User: The target is a DUF2750 domain-containing protein from an unclassified Bacillus.

Target sequence: MNKKENEAIINQEPHIRYEYFVKKVCECEEVWILFKDSSAAIVDADGNTRFPFFPEKESAETFAVGSEFRAESIDMDNFINGWLKQMKIDGIKPSIFPNGKNMTIVEVDVLLRDLKKELESN

Starting minibinder: MIKVKRESENKLKIDIEFEDEKGKNIIEIVIPFRPLEPDSDELFVLIGITYYSENLPRPKSVLIAFNISKEKMKELEKKIEELN

In silico complex, binder last:
Amino acid sequence: MNKKENEAIINQEPHIRYEYFVKKVCECEEVWILFKDSSAAIVDADGNTRFPFFPEKESAETFAVGSEFRAESIDMDNFINGWLKQMKIDGIKPSIFPNGKNMTIVEVDVLLRDLKKELESN
Amino acid sequence: MIKVKRESENKLKIDIEFEDEKGKNIIEIVIPFRPLEPDSDELFVLIGITYYSENLPRPKSVLIAFNISKEKMKELEKKIEELN
Repeated sequence: MNKKENEAIINQEPHIRYEYFVKKVCECEEVWILFKDSSAAIVDADGNTRFPFFPEKESAETFAVGSEFRAESIDMDNFINGWLKQMKIDGIKPSIFPNGKNMTIVEVDVLLRDLKKELESN
Repeated sequence: MIKVKRESENKLKIDIEFEDEKGKNIIEIVIPFRPLEPDSDELFVLIGITYYSENLPRPKSVLIAFNISKEKMKELEKKIEELN
């Protein structure tokens, strides 16, 4: 993990960050969330509840700097078969790689399809 | 009781303590903010709210995120500090 590389990707457009997220979490087989005493959802300016996910520990820590929340990892199997399935049931959409300015809000089924496609590619 | 504390130039904390029939309750609100970009007039605000209760097995937390101008943030800071 490289601080220069982390800073460069954080400042990219949302669709580039989304593609990076999919590739990175499939490569590393882990996903990063914000945690204090439990995992944290985020409420955006429109009042919508989203669950934020990050491709790397540093990305999550940069987003949450100054807060009391820390980055914690979840493995890919638990992400796909636990977290995303439950979020679909609850009607909570994932927020992929927020950076403070914007984020990609994606339907769970779309994210699952993109992850499956990436895992099937070499 | 409401206590407001400036933790740093870009961070406020609000502690609300009260007691009800089930015991002591604490609502902790931590309000860090930072420029969206270097030299930006816009700030990113990430409010963390944590509720502690003697009757909960663990605290409950939520994050609230939004952007605000530096000017509007100064107005908000003033109003928050008046809560003391």

Expert: All structures and binding effects here come from computation, not measurement.

User: In the first trial, what's the predicted outcome of the binder edit F66Y?

Expert: A reduction, so the starting design remains the baseline. F66, on strand 5, only grazes target A45, and tyrosine makes no steady contact. Its neighbours L63 and A65 lose backbone hydrogen bonds to target A41 and V43, suggesting that the added hydroxyl unsettles the strand pairing.

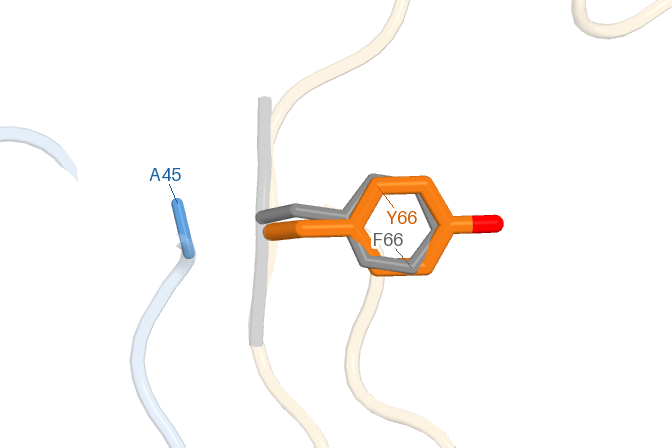
F66Y near target A45, with the old side chain gray, the new one orange and target residues blue. Each close-up shows one of several predicted models, with close polar atoms joined by dashes; the text counts only contacts that most of the models share.

User: Would one expect V30P to bind less well than the baseline?

Expert: Yes, its predicted binding is far weaker. V30, on strand 3, rests against target E68, which proline hardly reaches. Binder A65 also loses its hold on target I42 and V43. Proline lacks a backbone NH and may distort the sheet.

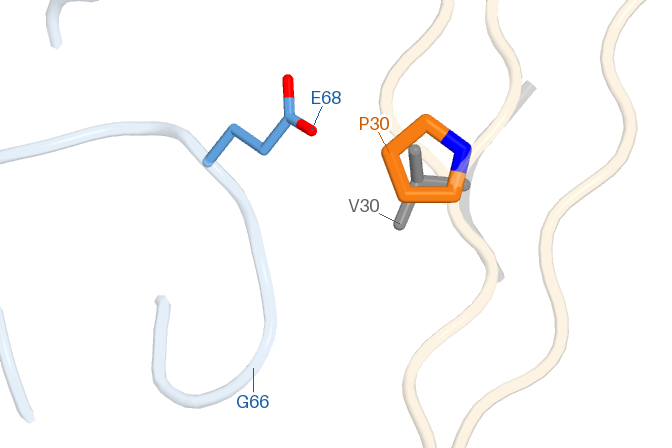
V30P with target G66 and E68.

User: I'm deciding whether to order K11L. Is it better or worse?

Expert: Neither; predicted binding is about the same, and the edit is not kept. Leucine gives up the hydrogen bond from K11, on strand 2, to the target's G66 backbone. Binder K13 gains a salt bridge with target E68, which may compensate.

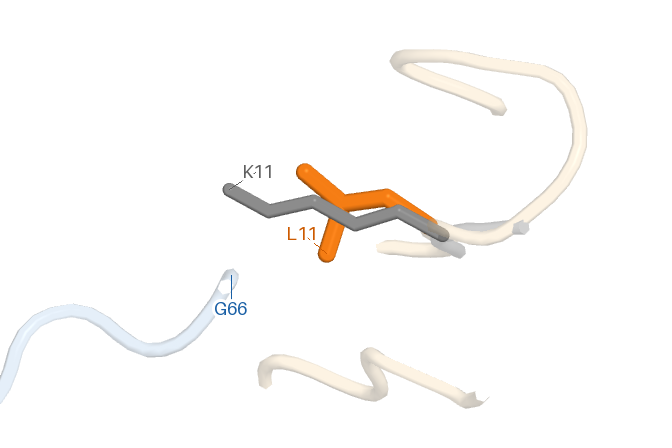
K11L with target G66.

User: Could S61Y boost predicted affinity?

Expert: No, it is predicted to reduce binding sharply. The small S61, on strand 5, sits against target F69. With tyrosine, the complex cannot be modelled reliably, perhaps because the ring has no room.

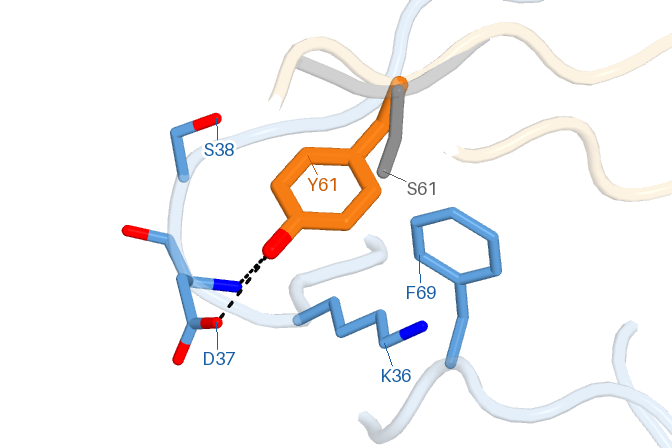
S61Y with target K36, D37, S38 and F69.

User: Does N67H improve predicted binding?

Expert: Yes, it is predicted to, and this becomes the baseline. Histidine, on strand 5, preserves asparagine's hydrogen bond to the target's G100 backbone and also leans against target K101. That extra contact plausibly explains the gain.

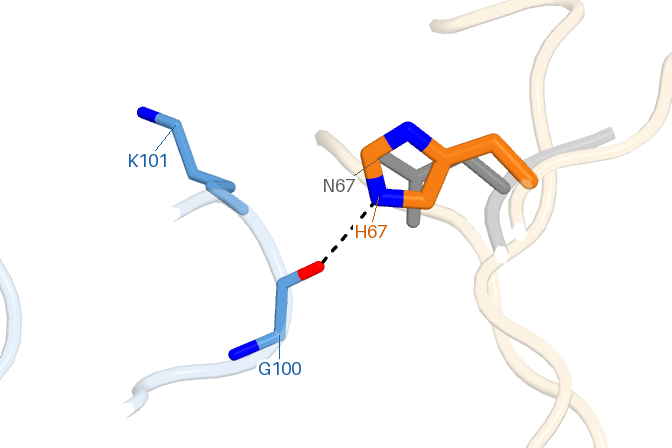
N67H with target G100 and K101.

User: What's the outcome of E37Y together with R58S?

Expert: A predicted reduction. Both lie in binder loops. E37 lies along target K101 and forms a salt bridge with it, whereas tyrosine only brushes it. Serine loses R58's faint contact with target D37. The missing charge pair is a likely cause, though this trial cannot separate the edits.

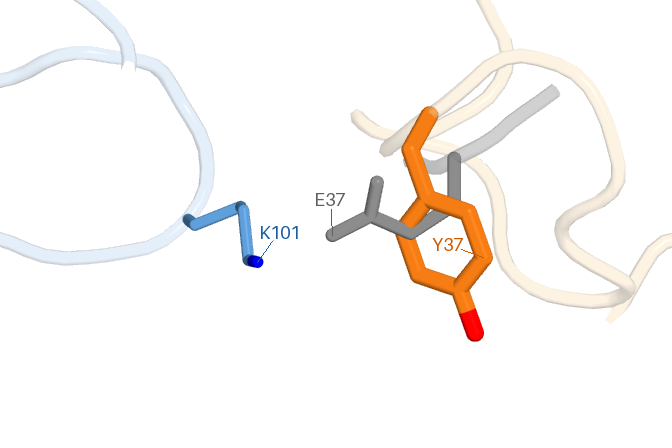
E37Y with target K101.

User: Would one expect A65P to bind less well?

Expert: No, comparable binding is expected, and the baseline stays. Proline cannot donate the backbone hydrogen bond that A65, on strand 5, makes to target V43, and it only skims target I42 and V43. That bond appears dispensable here.

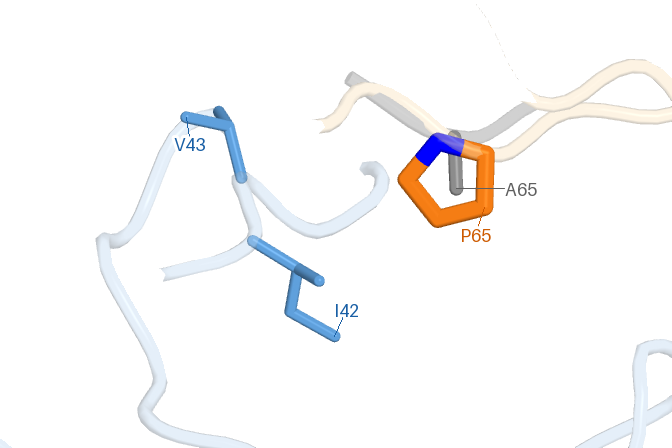
A65P with target I42 and V43.

User: Is F44K a better or worse one to order?

Expert: Worse; predicted binding drops. F44, on strand 4, covers target F63 and G100, while lysine finds no stable partner. The binder gains contacts around target S38 to A41 but loses others at F63, E68 and K101. A flexible, charged side chain seems a poor substitute for a ring on this nonpolar patch.

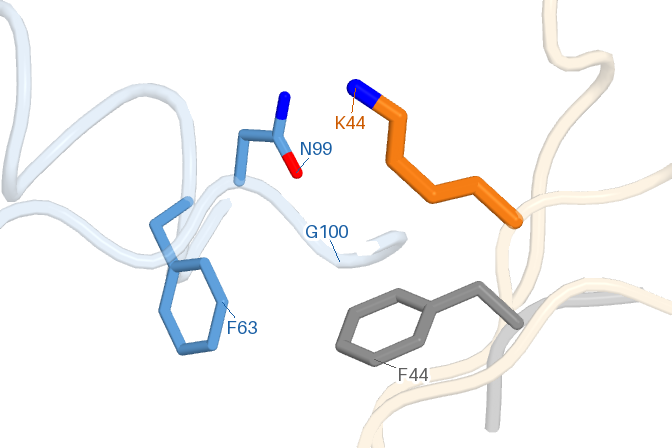
F44K with target F63, N99 and G100.

User: Could E37H strengthen predicted binding?

Expert: No, it is expected to weaken it. Histidine in this loop loses both the salt bridge and the close contact with target K101. Like the earlier tyrosine, it lacks a negative charge, which appears to be what this position needs.

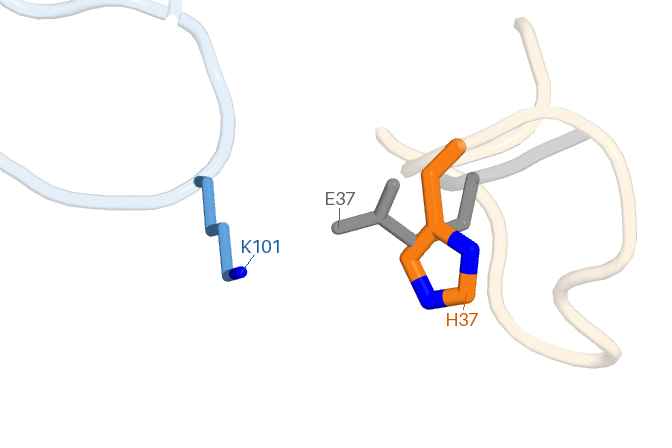
E37H with target K101.

User: Does L36Q with S61P improve modelled binding?

Expert: No, predicted binding is much worse. Loop residue L36 rests on target K101, but the polar glutamine only grazes G100 and K101. Proline at binder position 61 keeps the contact with target F69 and adds S38, yet may strain strand 5. Either edit could be responsible.

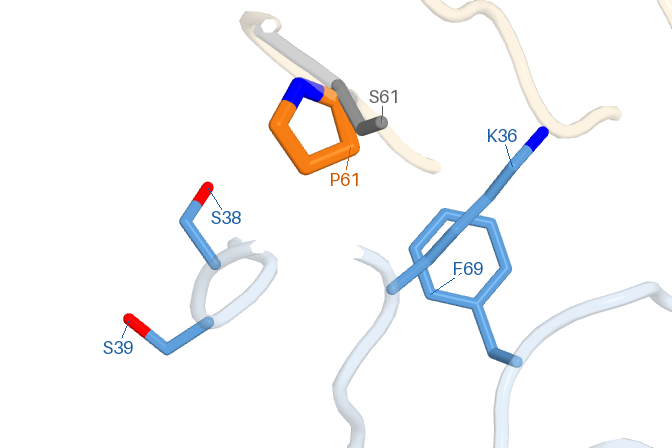
S61P with target K36, S38, S39 and F69.

User: What's the predicted outcome of R34P?

Expert: A large reduction. R34, on strand 3, hydrogen-bonds to the target's F63 backbone and lies against its V65. The variant has no dependable modelled placement. Proline cannot replace arginine's reach or hydrogen bonding, and may also disrupt the strand.

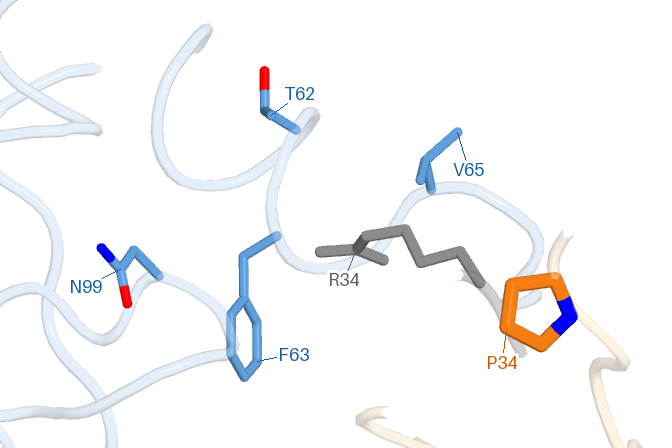
R34P laid onto the earlier design's pose, with target T62, F63, V65 and N99.

User: Is S61I expected to bind less well than the baseline?

Expert: Yes, it is predicted to bind far less well. Replacing the serine beside target F69 again leaves the binding arrangement uncertain. Branched isoleucine and aromatic tyrosine fare alike, suggesting that space on this part of strand 5 is tight.

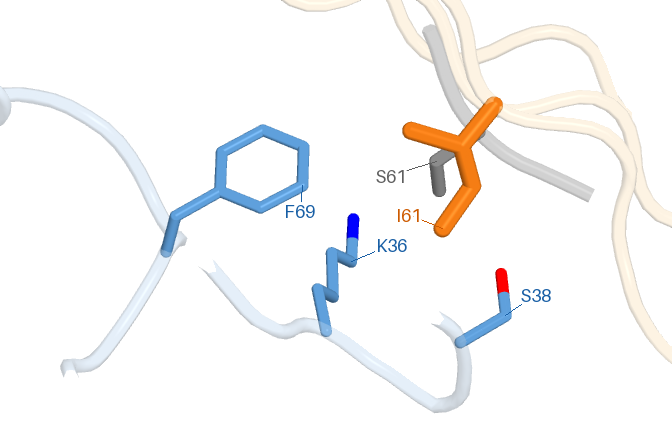
S61I with target K36, S38 and F69.

User: If I order K11E with L46A, should I expect better or worse binding?

Expert: Worse; predicted binding falls steeply, and no trustworthy complex emerges. Glutamate cannot donate K11's hydrogen bond to target G66 and may repel target E68. Alanine removes most of L46, which reaches from strand 4 to target F63 and A64. The neutral K11L result makes the lost bond an unlikely sole cause, but either repulsion or lost hydrophobic contact could matter.

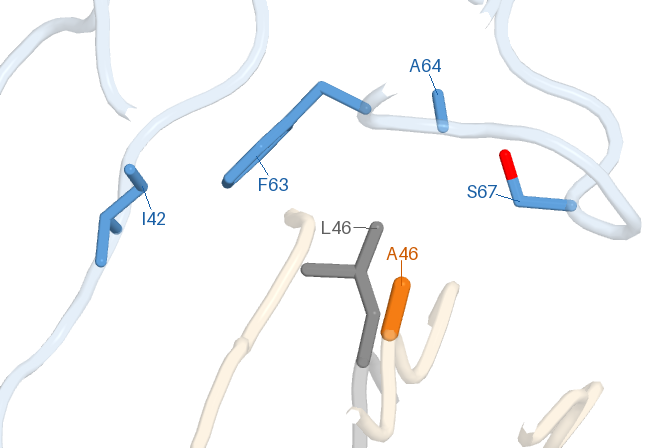
L46A with target I42, F63, A64 and S67.

User: Could P59K boost computed affinity?

Expert: No, it is predicted to lower it. Both residues touch target D37 from this binder loop, and lysine forms no salt bridge. The contacts don't explain the drop, though proline's rigidity may help shape the loop.

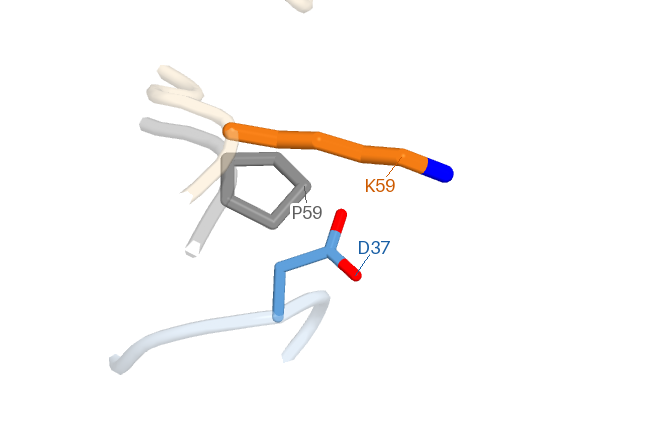
P59K with target D37.

User: Does L36I with L63F improve modelled binding?

Expert: No, it is predicted to be far worse. Isoleucine retains the loop's contact with target K101. L63, on strand 5, nestles among target L34, A40, I42 and F69. Phenylalanine additionally reaches target A41 and P52, but binder positions 63 and 65 lose their backbone bonds to target V43, and binder E37 fits less closely against K101. The ring may pry the strands apart, although neither edit is tested alone.

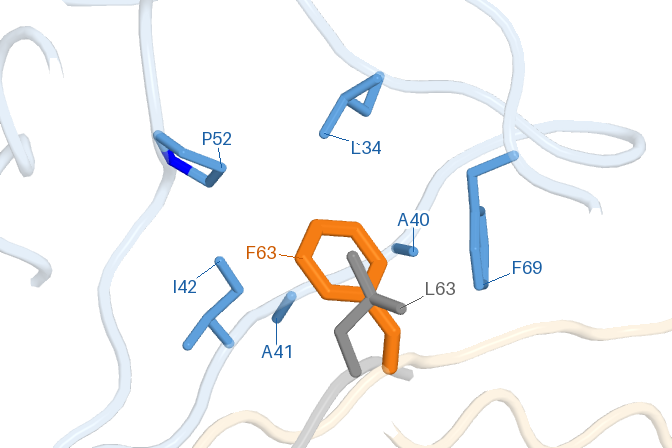
L63F with target L34, A40, A41, I42, P52 and F69.

User: What's the binding outcome of I64W?

Expert: No meaningful predicted shift, so it is not kept. I64, on strand 5, scarcely meets target V43, while tryptophan lies against it. There seems to be room for bulk here, but little reward.

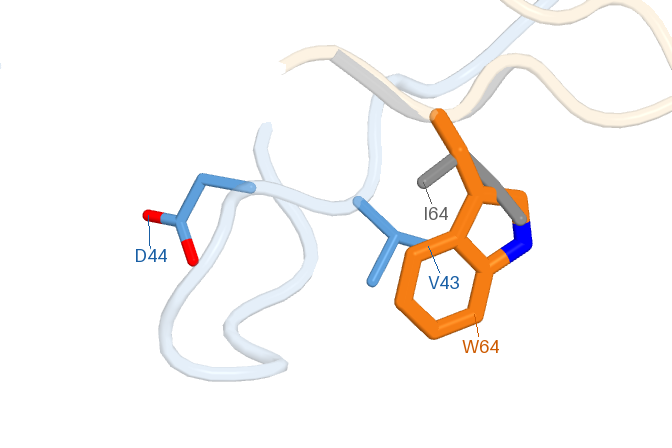
I64W with target V43 and D44.

User: Would one expect G48A to bind less well than the baseline?

Expert: No, better binding is expected, and it becomes the baseline. G48, on strand 4, hardly reaches target F69, while alanine's methyl group meets the ring, probably filling a gap. Binder K11 and K13 gain salt bridges with target E68, and binder V30 reaches target S67, though binder T50 loses its hydrogen bond to target K36.

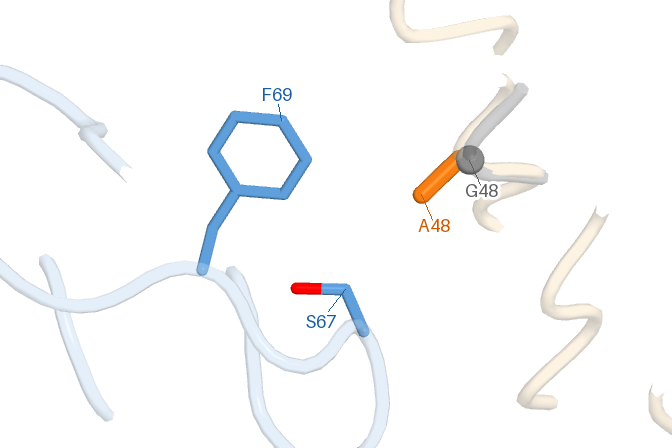
G48A with target S67 and F69.

User: I'm considering S61A with A65P. Is that better or worse?

Expert: Better; predicted binding improves, and both edits enter the baseline. A61 keeps the contact with target F69, adds A40 and forms a backbone hydrogen bond with target A41. P65 stays against target I42 but gives up the bond to V43. Binder Y52, P59 and V62 gain contacts along this target segment, while binder R34 loses its bond to target F63 and binder H67 leaves target K101. A65P was neutral on an earlier baseline, which points toward the small, nonpolar alanine, but S61A is never tested alone.

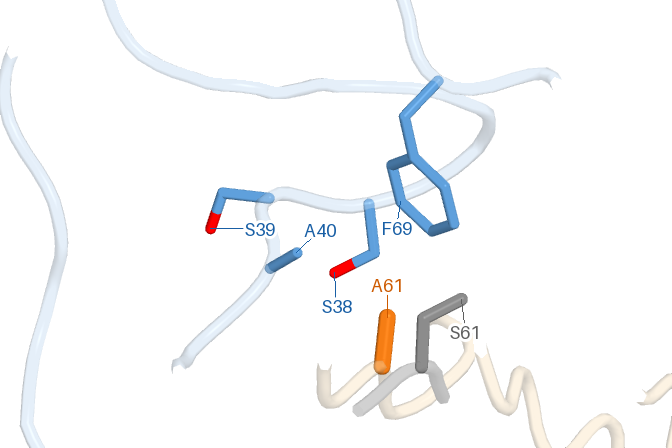
S61A with target S38, S39, A40 and F69.

User: Could P59G boost predicted binding?

Expert: No, it is expected to reduce it. Glycine keeps the loop's backbone hydrogen bond to target S38 but loses proline's snug fit against D37 and S38. Binder A61 and V62 lose their hold on target A41, although binder R34 and H67 regain their earlier contacts. As with lysine, a looser loop may be the cause.

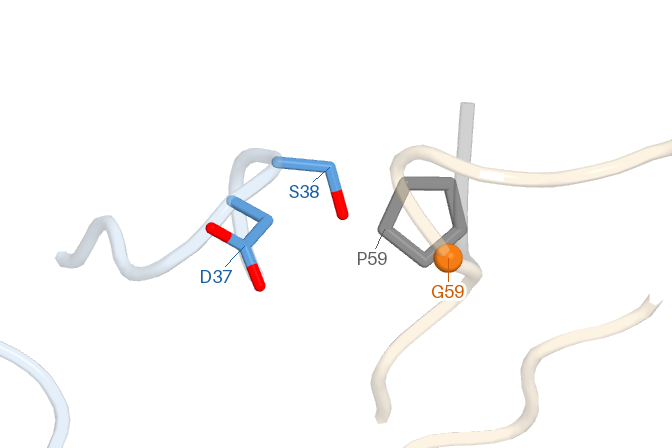
P59G with target D37 and S38.

User: Which design is best overall, and what does this target want from a binder?

Expert: The best carries G48A, S61A, A65P and N67H. It is predicted to bind far better than the start, with a confidently modelled interface.

Final sequence: MIKVKRESENKLKIDIEFEDEKGKNIIEIVIPFRPLEPDSDELFVLIAITYYSENLPRPKAVLIPFHISKEKMKELEKKIEELN

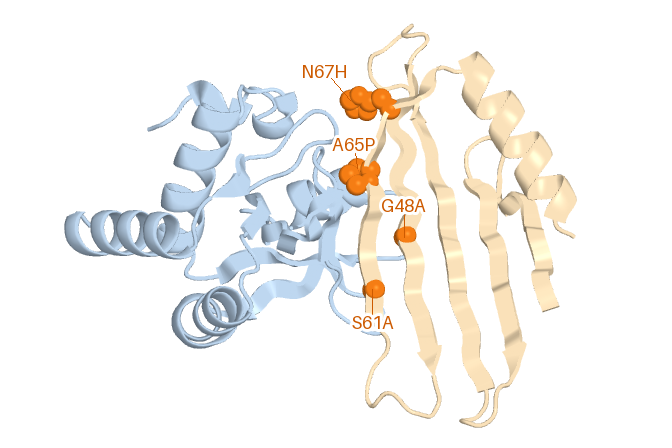
The whole final complex, with the target pale blue, the binder pale orange and side chains that differ from the start as orange spheres.

The predictions favor pairing binder strand 5 with the target's A41 to V43 strand through the backbones of binder A61 and L63. Around target F69, they favor a close, nonpolar fit, with alanine at binder positions 48 and 61 and leucine at 63. Binder F44 and L46 supply hydrophobic cover for target F63, and P59 provides a rigid loop beside target D37 and S38.

Toward the edges, they favor a negative charge at binder position 37 for target K101, histidine at 67 for the target's G100 backbone, and arginine at 34 by the target's helix. Binder K11 and K13 complement target E68, though K11 was replaceable early on.

The predictions disfavor bulk at binder position 61, lysine at 44, tyrosine at 66, lysine or glycine at 59, and proline at 30 or 34, although proline is tolerated at 65. Extra contact alone does not ensure better predicted binding, and enlarging L63 looks risky if it costs the strand pairing.